The starting design is a nanobody that sits against a helix of nitrogen regulatory protein P-II, touching it with all three CDR loops and part of the framework.

Target: MKLVIAIVQREDSNNLQRAFVKNDFRATKLATSGGFLSQGNTTFLIGCEDKKVDDVLKIIKQESRAREEIATPHMVSTGYEITQPLKITVGGATCFVVPVDEFKRF

Starting binder: EVKLVESGGGLVQPGGSLRLSCAASGFTFSSYNMGWYRQTPGKQRDLVADIMSSGIIHYGDSVKGRFTISRDNTKNTVYLQMNSLKPEDTAVYYCAADRLRGPYEEYWGQGTQVTVSS

Predicted complex (target, then binder):
Amino acid sequence: MKLVIAIVQREDSNNLQRAFVKNDFRATKLATSGGFLSQGNTTFLIGCEDKKVDDVLKIIKQESRAREEIATPHMVSTGYEITQPLKITVGGATCFVVPVDEFKRF
Amino acid sequence: EVKLVESGGGLVQPGGSLRLSCAASGFTFSSYNMGWYRQTPGKQRDLVADIMSSGIIHYGDSVKGRFTISRDNTKNTVYLQMNSLKPEDTAVYYCAADRLRGPYEEYWGQGTQVTVSS
């Protein structure tokens, strides 16, 4: 048995959760205790059989892939604004695959 | 040398069918995940379908029920049967291979054009 720890951007967390449900993986989303700088990451814990780890990693990769999106800035600043669309990079994930010695449920 | 060679693209009318093939060489085919992705100009590559080395299959939502992915490990080939084609399916279709456990490895084919138009 393995535990996959996935750290993804908050923007991707809902899609990732839906993808885990759709593919019958049980994923636990860790609650974020907010700080005044509560930027941007959500952590999932996914327990699975060893042979399923590559499938879990593939789902994470697909739902959190790094990509460029077009953002149009508006209402920016004190007397000027950027009128051209900006390309920004969103997405990406960090994953750990951890062996599980024992799993218990009471 | 790793090679992925797509074939079977072309022009087809809406409602028609095409079968794409991707012949692979230069790696142990049965140990890799295989997939089909598509891209239209100015957009990111989207998952069409993948088939894991374990045999687990995933489809993109827009193609589910219309497309079927399969692999033949004895021929080192992955297939995409595309039925009930729509103009929205027009794209360059890429074959891809990856392995996510251990060192990450990812390979891509050159792409084959699929055009669905009257």

Numbering runs sequentially along each chain, without an antibody scheme. Binder Met52 and Leu100 flank target Lys58, while binder Asp98, Arg101 and Glu106 form salt bridges with target Lys58, Asp50 and Lys61, respectively. All structures here are modeled, so every effect on binding is a prediction rather than a measurement.

## Variant 1

What do S54N in CDR2 and R101K in CDR3 do?

Prediction: The variant ranks lower than the start. Binder Ser54 only grazes target Asp55, whereas Arg101 bonds to target Asp50 and rests on Val53 and Asp54. Lysine may copy those contacts poorly, but the new pose is uncertain.

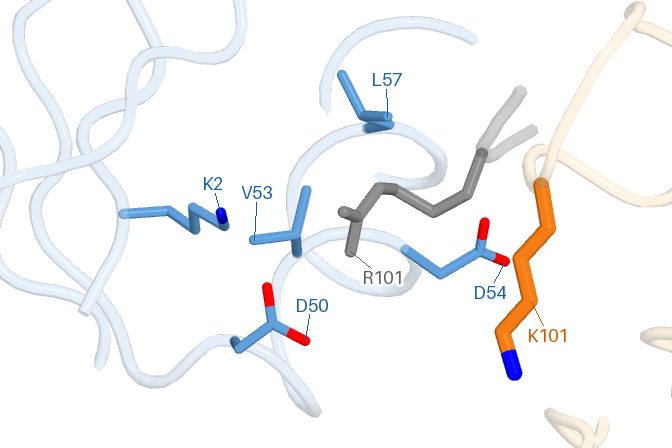
R101K overlaid on the earlier pose, with the old side chain gray, the new orange, and target residues, including Asp50, Val53 and Asp54, blue. The close-ups each come from a single predicted structure, whose polar contacts are dashed; the description keeps to bonds found in a majority of the models.

## Variant 2

How do M52R in CDR2 and D98I in CDR3 fare?

Prediction: They score below the start. No reliable pose emerges, but removing the binder's salt bridge to target Lys58 while adding a positive charge nearby is plausibly unfavorable.

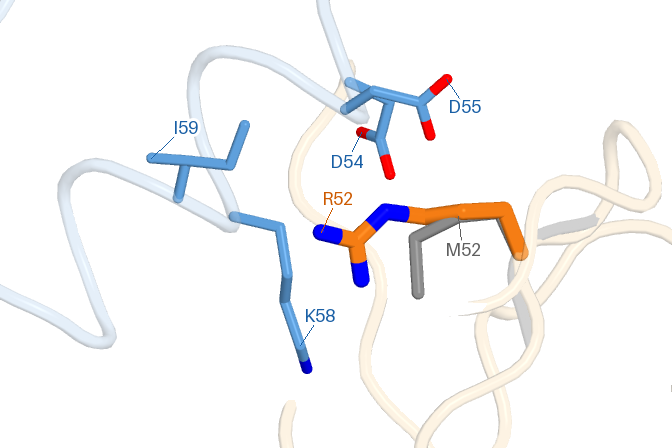
M52R overlaid on the earlier pose, near target Asp55 and Lys58.

## Variant 3

What about S31D in CDR1 with R99K in CDR3?

Prediction: The ranking is essentially unchanged. Binder Ser31 has no steady contact and Arg99 only brushes target Asp54, so little seems at stake, although the variant's placement is unresolved.

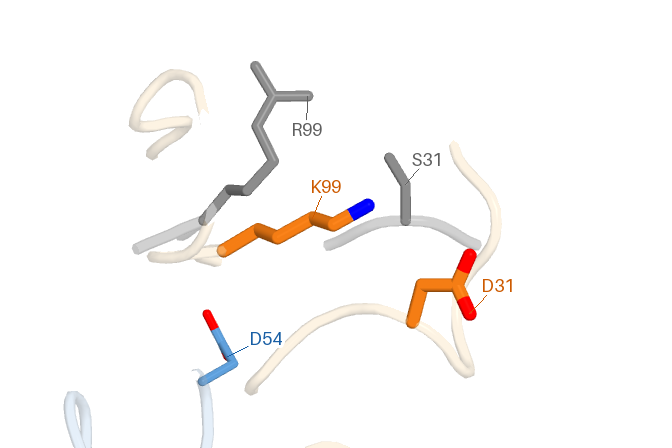
R99K and S31D with target Asp54.

## Variant 4

What happens when I56V in CDR2 accompanies R101K?

Prediction: This pair ranks lower than the start. Binder Ile56 lies against target Lys52 and Asp55, and valine offers less surface. The recurrence of R101K casts suspicion on lysine, but it is never tested alone and this pose is unreliable.

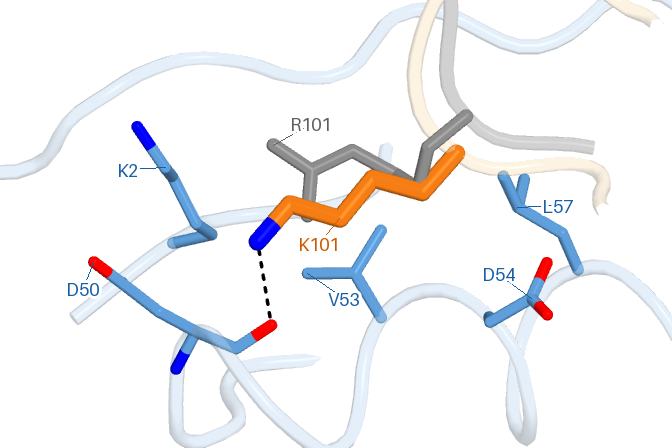
R101K near target Asp50, Val53 and Asp54.

## Variant 5

Where do M52L, H58T and D98E place the design?

Prediction: It stays about level with the start. The new contacts are uncertain, but leucine stays hydrophobic, glutamate keeps the charge suited to target Lys58, and binder His58, in CDR2, had little contact to lose.

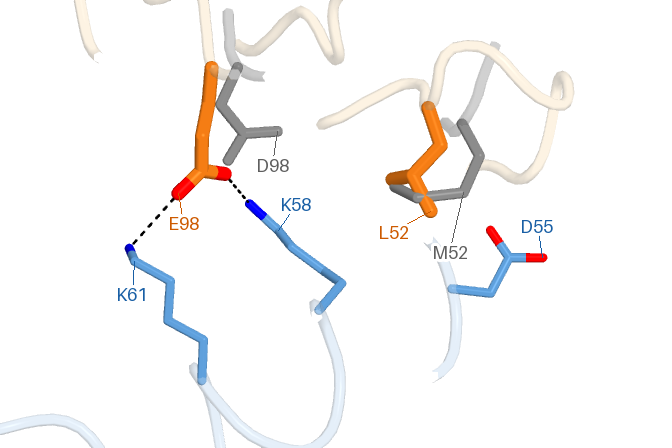
D98E and M52L near target Asp55, Lys58 and Lys61.

## Variant 6

What does M52L do alongside R99K?

Prediction: The variant scores above the start and becomes the running best. Binder Leu52 still rests on target Asp55 and Lys58, and Lys99 remains peripheral. Elsewhere, binder Asp50 and Ser54 gain hydrogen bonds to target Gln62 and Asp55, while losses include a salt bridge to target Lys22. The benefit may come from the interface resettling.

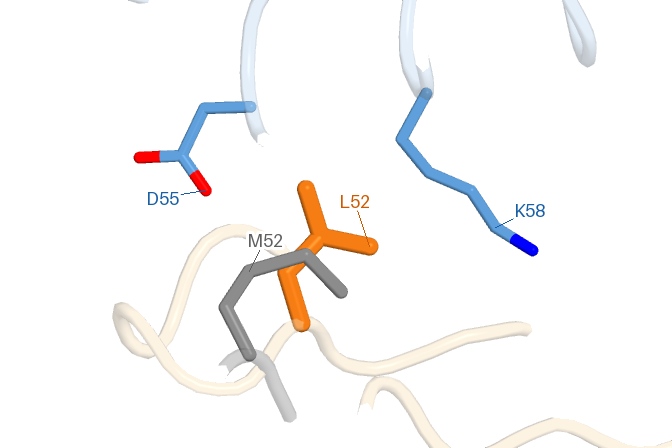
M52L beside target Asp55 and Lys58.

## Variant 7

How do H58I and D98Q compare?

Prediction: They roughly tie with the running best and are not kept. Binder Ile58 meets target Gln62, and Gln98 hydrogen-bonds to target Lys58 in place of salt bridges to Lys58 and Lys61. Binder Glu106 also loses its bridge, suggesting these charge pairs are replaceable.

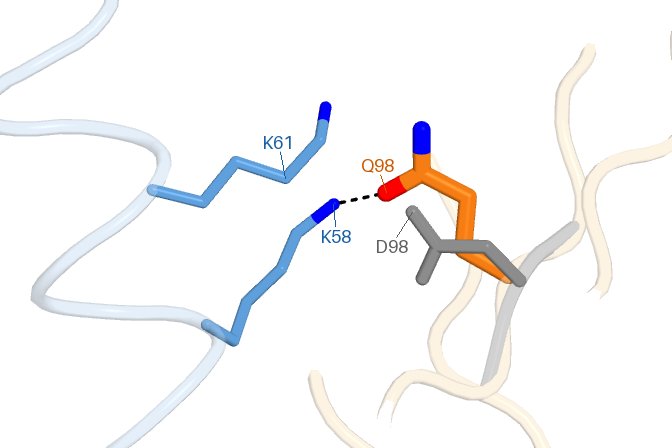
D98Q near target Lys58 and Lys61, with the old binder overlaid on the new pose.

## Variant 8

What follows from S54H, L100H and R101M?

Prediction: The design ranks far lower than the running best. The original residues bond to target Asp55, Asp54 and Asp50, and binder Leu100 covers target Leu57. Polar histidine may suit that spot badly, but without a dependable pose the cause stays open.

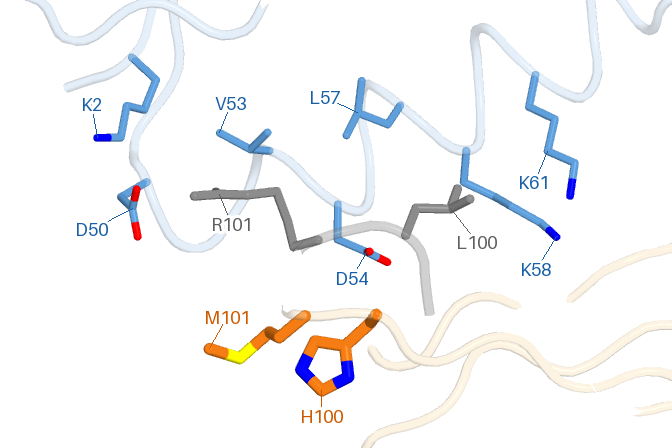
R101M and L100H overlaid on the earlier pose, near target Asp50, Asp54 and Leu57.

## Variant 9

What about N33Y in CDR1 with I57E in CDR2?

Prediction: These score far below the running best. Binder Asn33 hydrogen-bonds to target Asp54, while binder Ile57 has no lasting contact. Tyrosine may crowd the helix, though the model cannot place this variant reliably.

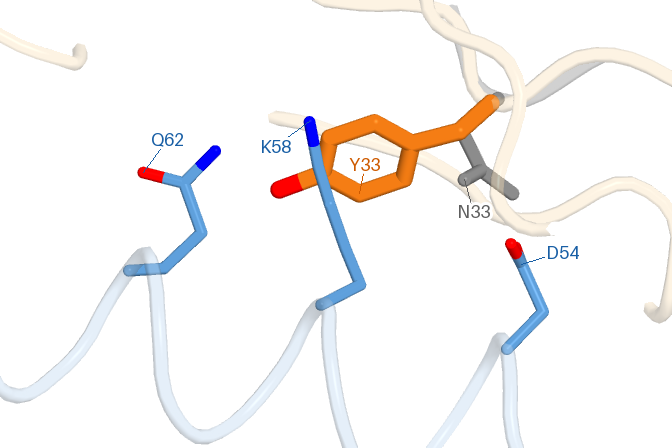
N33Y overlaid on the earlier pose, near target Asp54, Lys58 and Gln62.

## Variant 10

How do R101Y and P103R, both in CDR3, fare?

Prediction: The variant ranks higher, and both substitutions carry forward. Binder Tyr101 gives up the salt bridge to target Asp50, keeps the backbone bond to Asp54, and extends its packing to Leu57 and Val97. A positive charge near target Lys2 also disappears. An aromatic ring probably suits this hydrophobic patch, although binder Arg103, with no steady contact, could contribute indirectly.

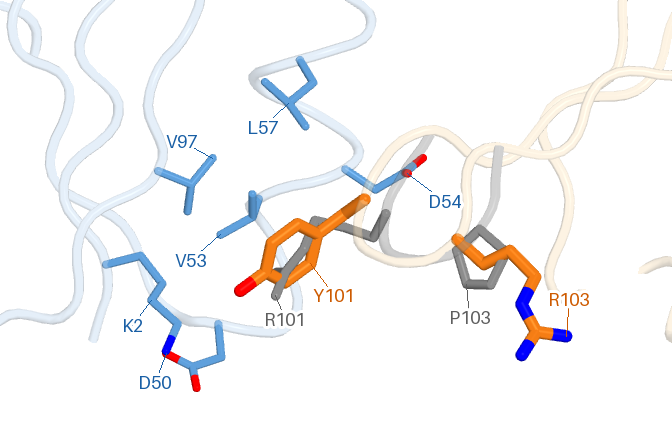
R101Y and P103R with target Lys2, Val53, Leu57 and Val97.

## Variant 11

What do D50W in CDR2 and L100Y do?

Prediction: Together they score below the running best. Binder Tyr100 keeps leucine's contacts, while Trp50 still bonds to target Gln62 but forfeits the salt bridge to Lys58. Binder Tyr37, Tyr104 and Glu106 lose polar contacts too, perhaps because the added bulk shifts the fit.

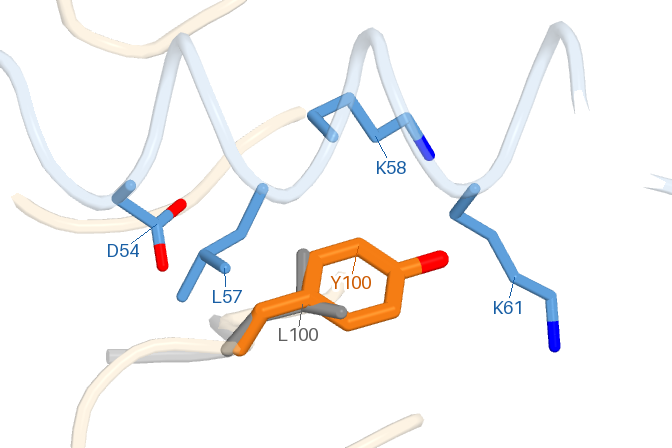
L100Y beside target Asp54, Leu57, Lys58 and Lys61.

## Variant 12

And D50S with Y101N?

Prediction: This variant ranks lower than the running best. Binder Ser50 keeps a hydrogen bond to target Gln62 but has no charge for Lys58. Binder Asn101 no longer reaches target Leu57 or Val97. Either loss could matter.

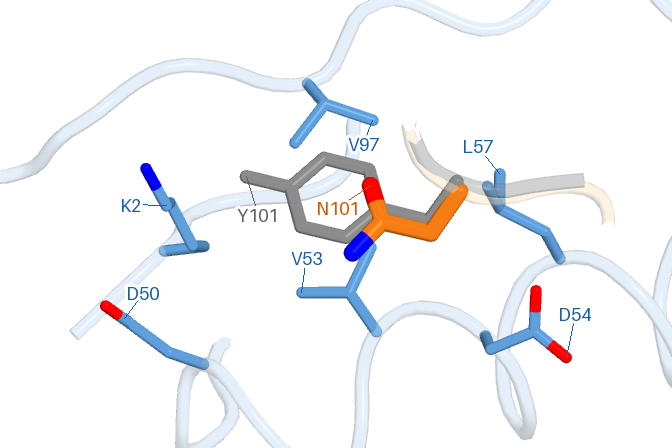
Y101N with target Val53, Asp54, Leu57 and Val97.

## Variant 13

What happens with S54R and, in CDR3, E106W?

Prediction: The result is a far lower rank. Bulky residues replace binder Ser54, which bonds to target Asp55, and binder Glu106, which pairs with target Lys61. The pose is uncertain, and since variant 7 tolerates losing that pair, crowding may be involved.

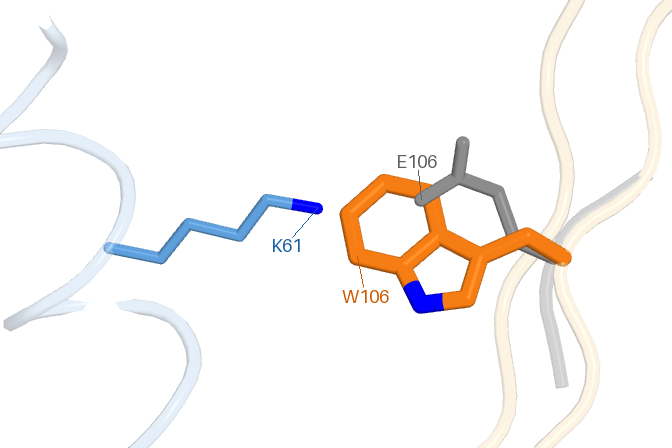
E106W overlaid on the earlier pose, beside target Lys61.

## Variant 14

Where do D50Q and H58R land?

Prediction: They score far below the running best. Binder Asp50 no longer offers its charge to target Lys58, and arginine adds a positive charge where histidine only skims the helix. Repulsion is possible, but no trustworthy pose confirms it.

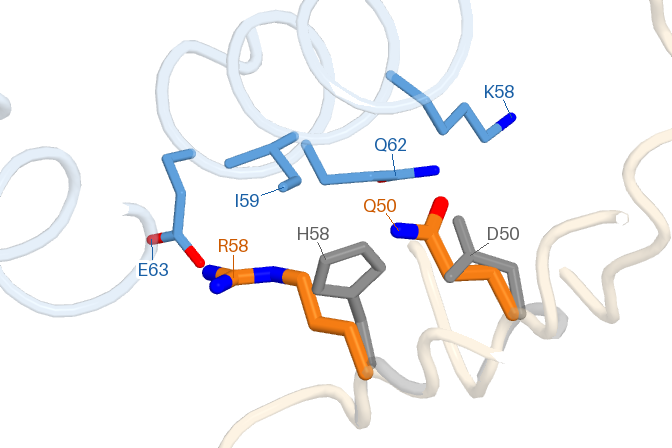
H58R and D50Q overlaid on the earlier pose, near target Lys58, Ile59 and Gln62.

## Variant 15

How do S54N, H58L and L100R compare?

Prediction: The trio ranks far lower than the running best. Arginine would bring positive charge to where binder Leu100 lies against target Leu57, Lys58 and Lys61, and the bond from binder Ser54 may be lost. With the placement unresolved, both are inferences.

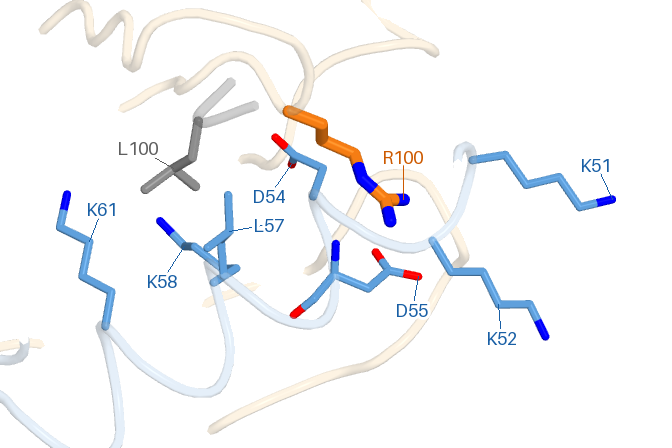
L100R overlaid on the earlier pose, near target Leu57, Lys58 and Lys61.

## Variant 16

What do L52F, H58I and, in CDR3, Y104F do?

Prediction: They score above the running best and are kept. Binder Phe52 adds target Ile59 to its contacts with Asp55 and Lys58, and binder Ile58 settles against target Ile59 and Gln62. Binder Phe104 loses tyrosine's hydrogen bond to target Lys61. The added hydrophobic packing plausibly outweighs that loss, though no substitution is isolated.

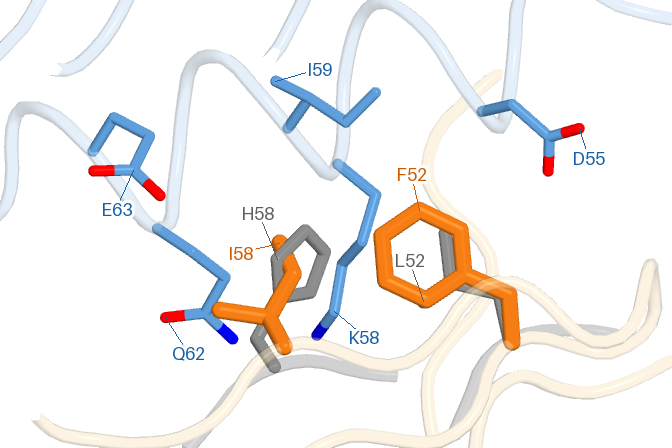
L52F and H58I near target Asp55, Lys58, Ile59 and Gln62.

## What the predictions favor

Variant 16 is the overall best, carrying M52F, H58I, R99K, R101Y, P103R and Y104F. It ranks far higher than the start, with moderate confidence in its predicted interface.

Final binder: EVKLVESGGGLVQPGGSLRLSCAASGFTFSSYNMGWYRQTPGKQRDLVADIFSSGIIIYGDSVKGRFTISRDNTKNTVYLQMNSLKPEDTAVYYCAADKLYGRFEEYWGQGTQVTVSS

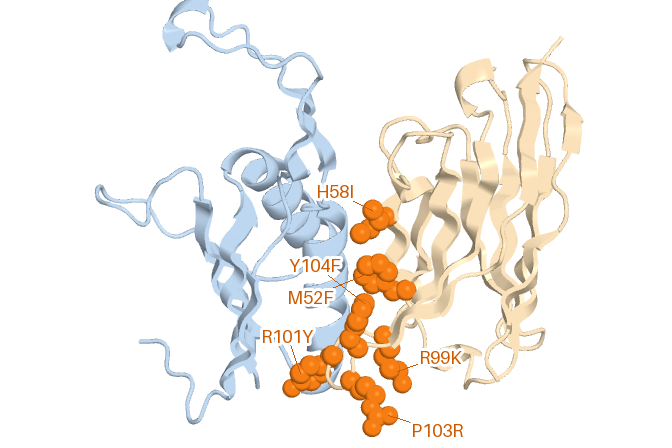
The final complex, with the target pale blue, the binder pale orange and side chains that differ from the start as orange spheres.

The predictions favor hydrophobic cover along the target helix: binder Tyr101 over target Val53, Leu57 and Val97, binder Leu100 against target Leu57 and the neighboring lysines, and binder Phe52 and Ile58 around target Ile59. Compact polar residues complete the fit, with binder Asn33 bonding to target Asp54, Ser54 to target Asp55, and Asp50 to target Lys58 and Gln62. Binder position 98 appears to accept an acid or glutamine.

Because the substitutions come in groups, the cautions are tentative. The predictions favor keeping the acid at binder position 50, avoiding larger residues at 33 and 54, and keeping positive charge out of 52, 58 and 100, near the target's lysines.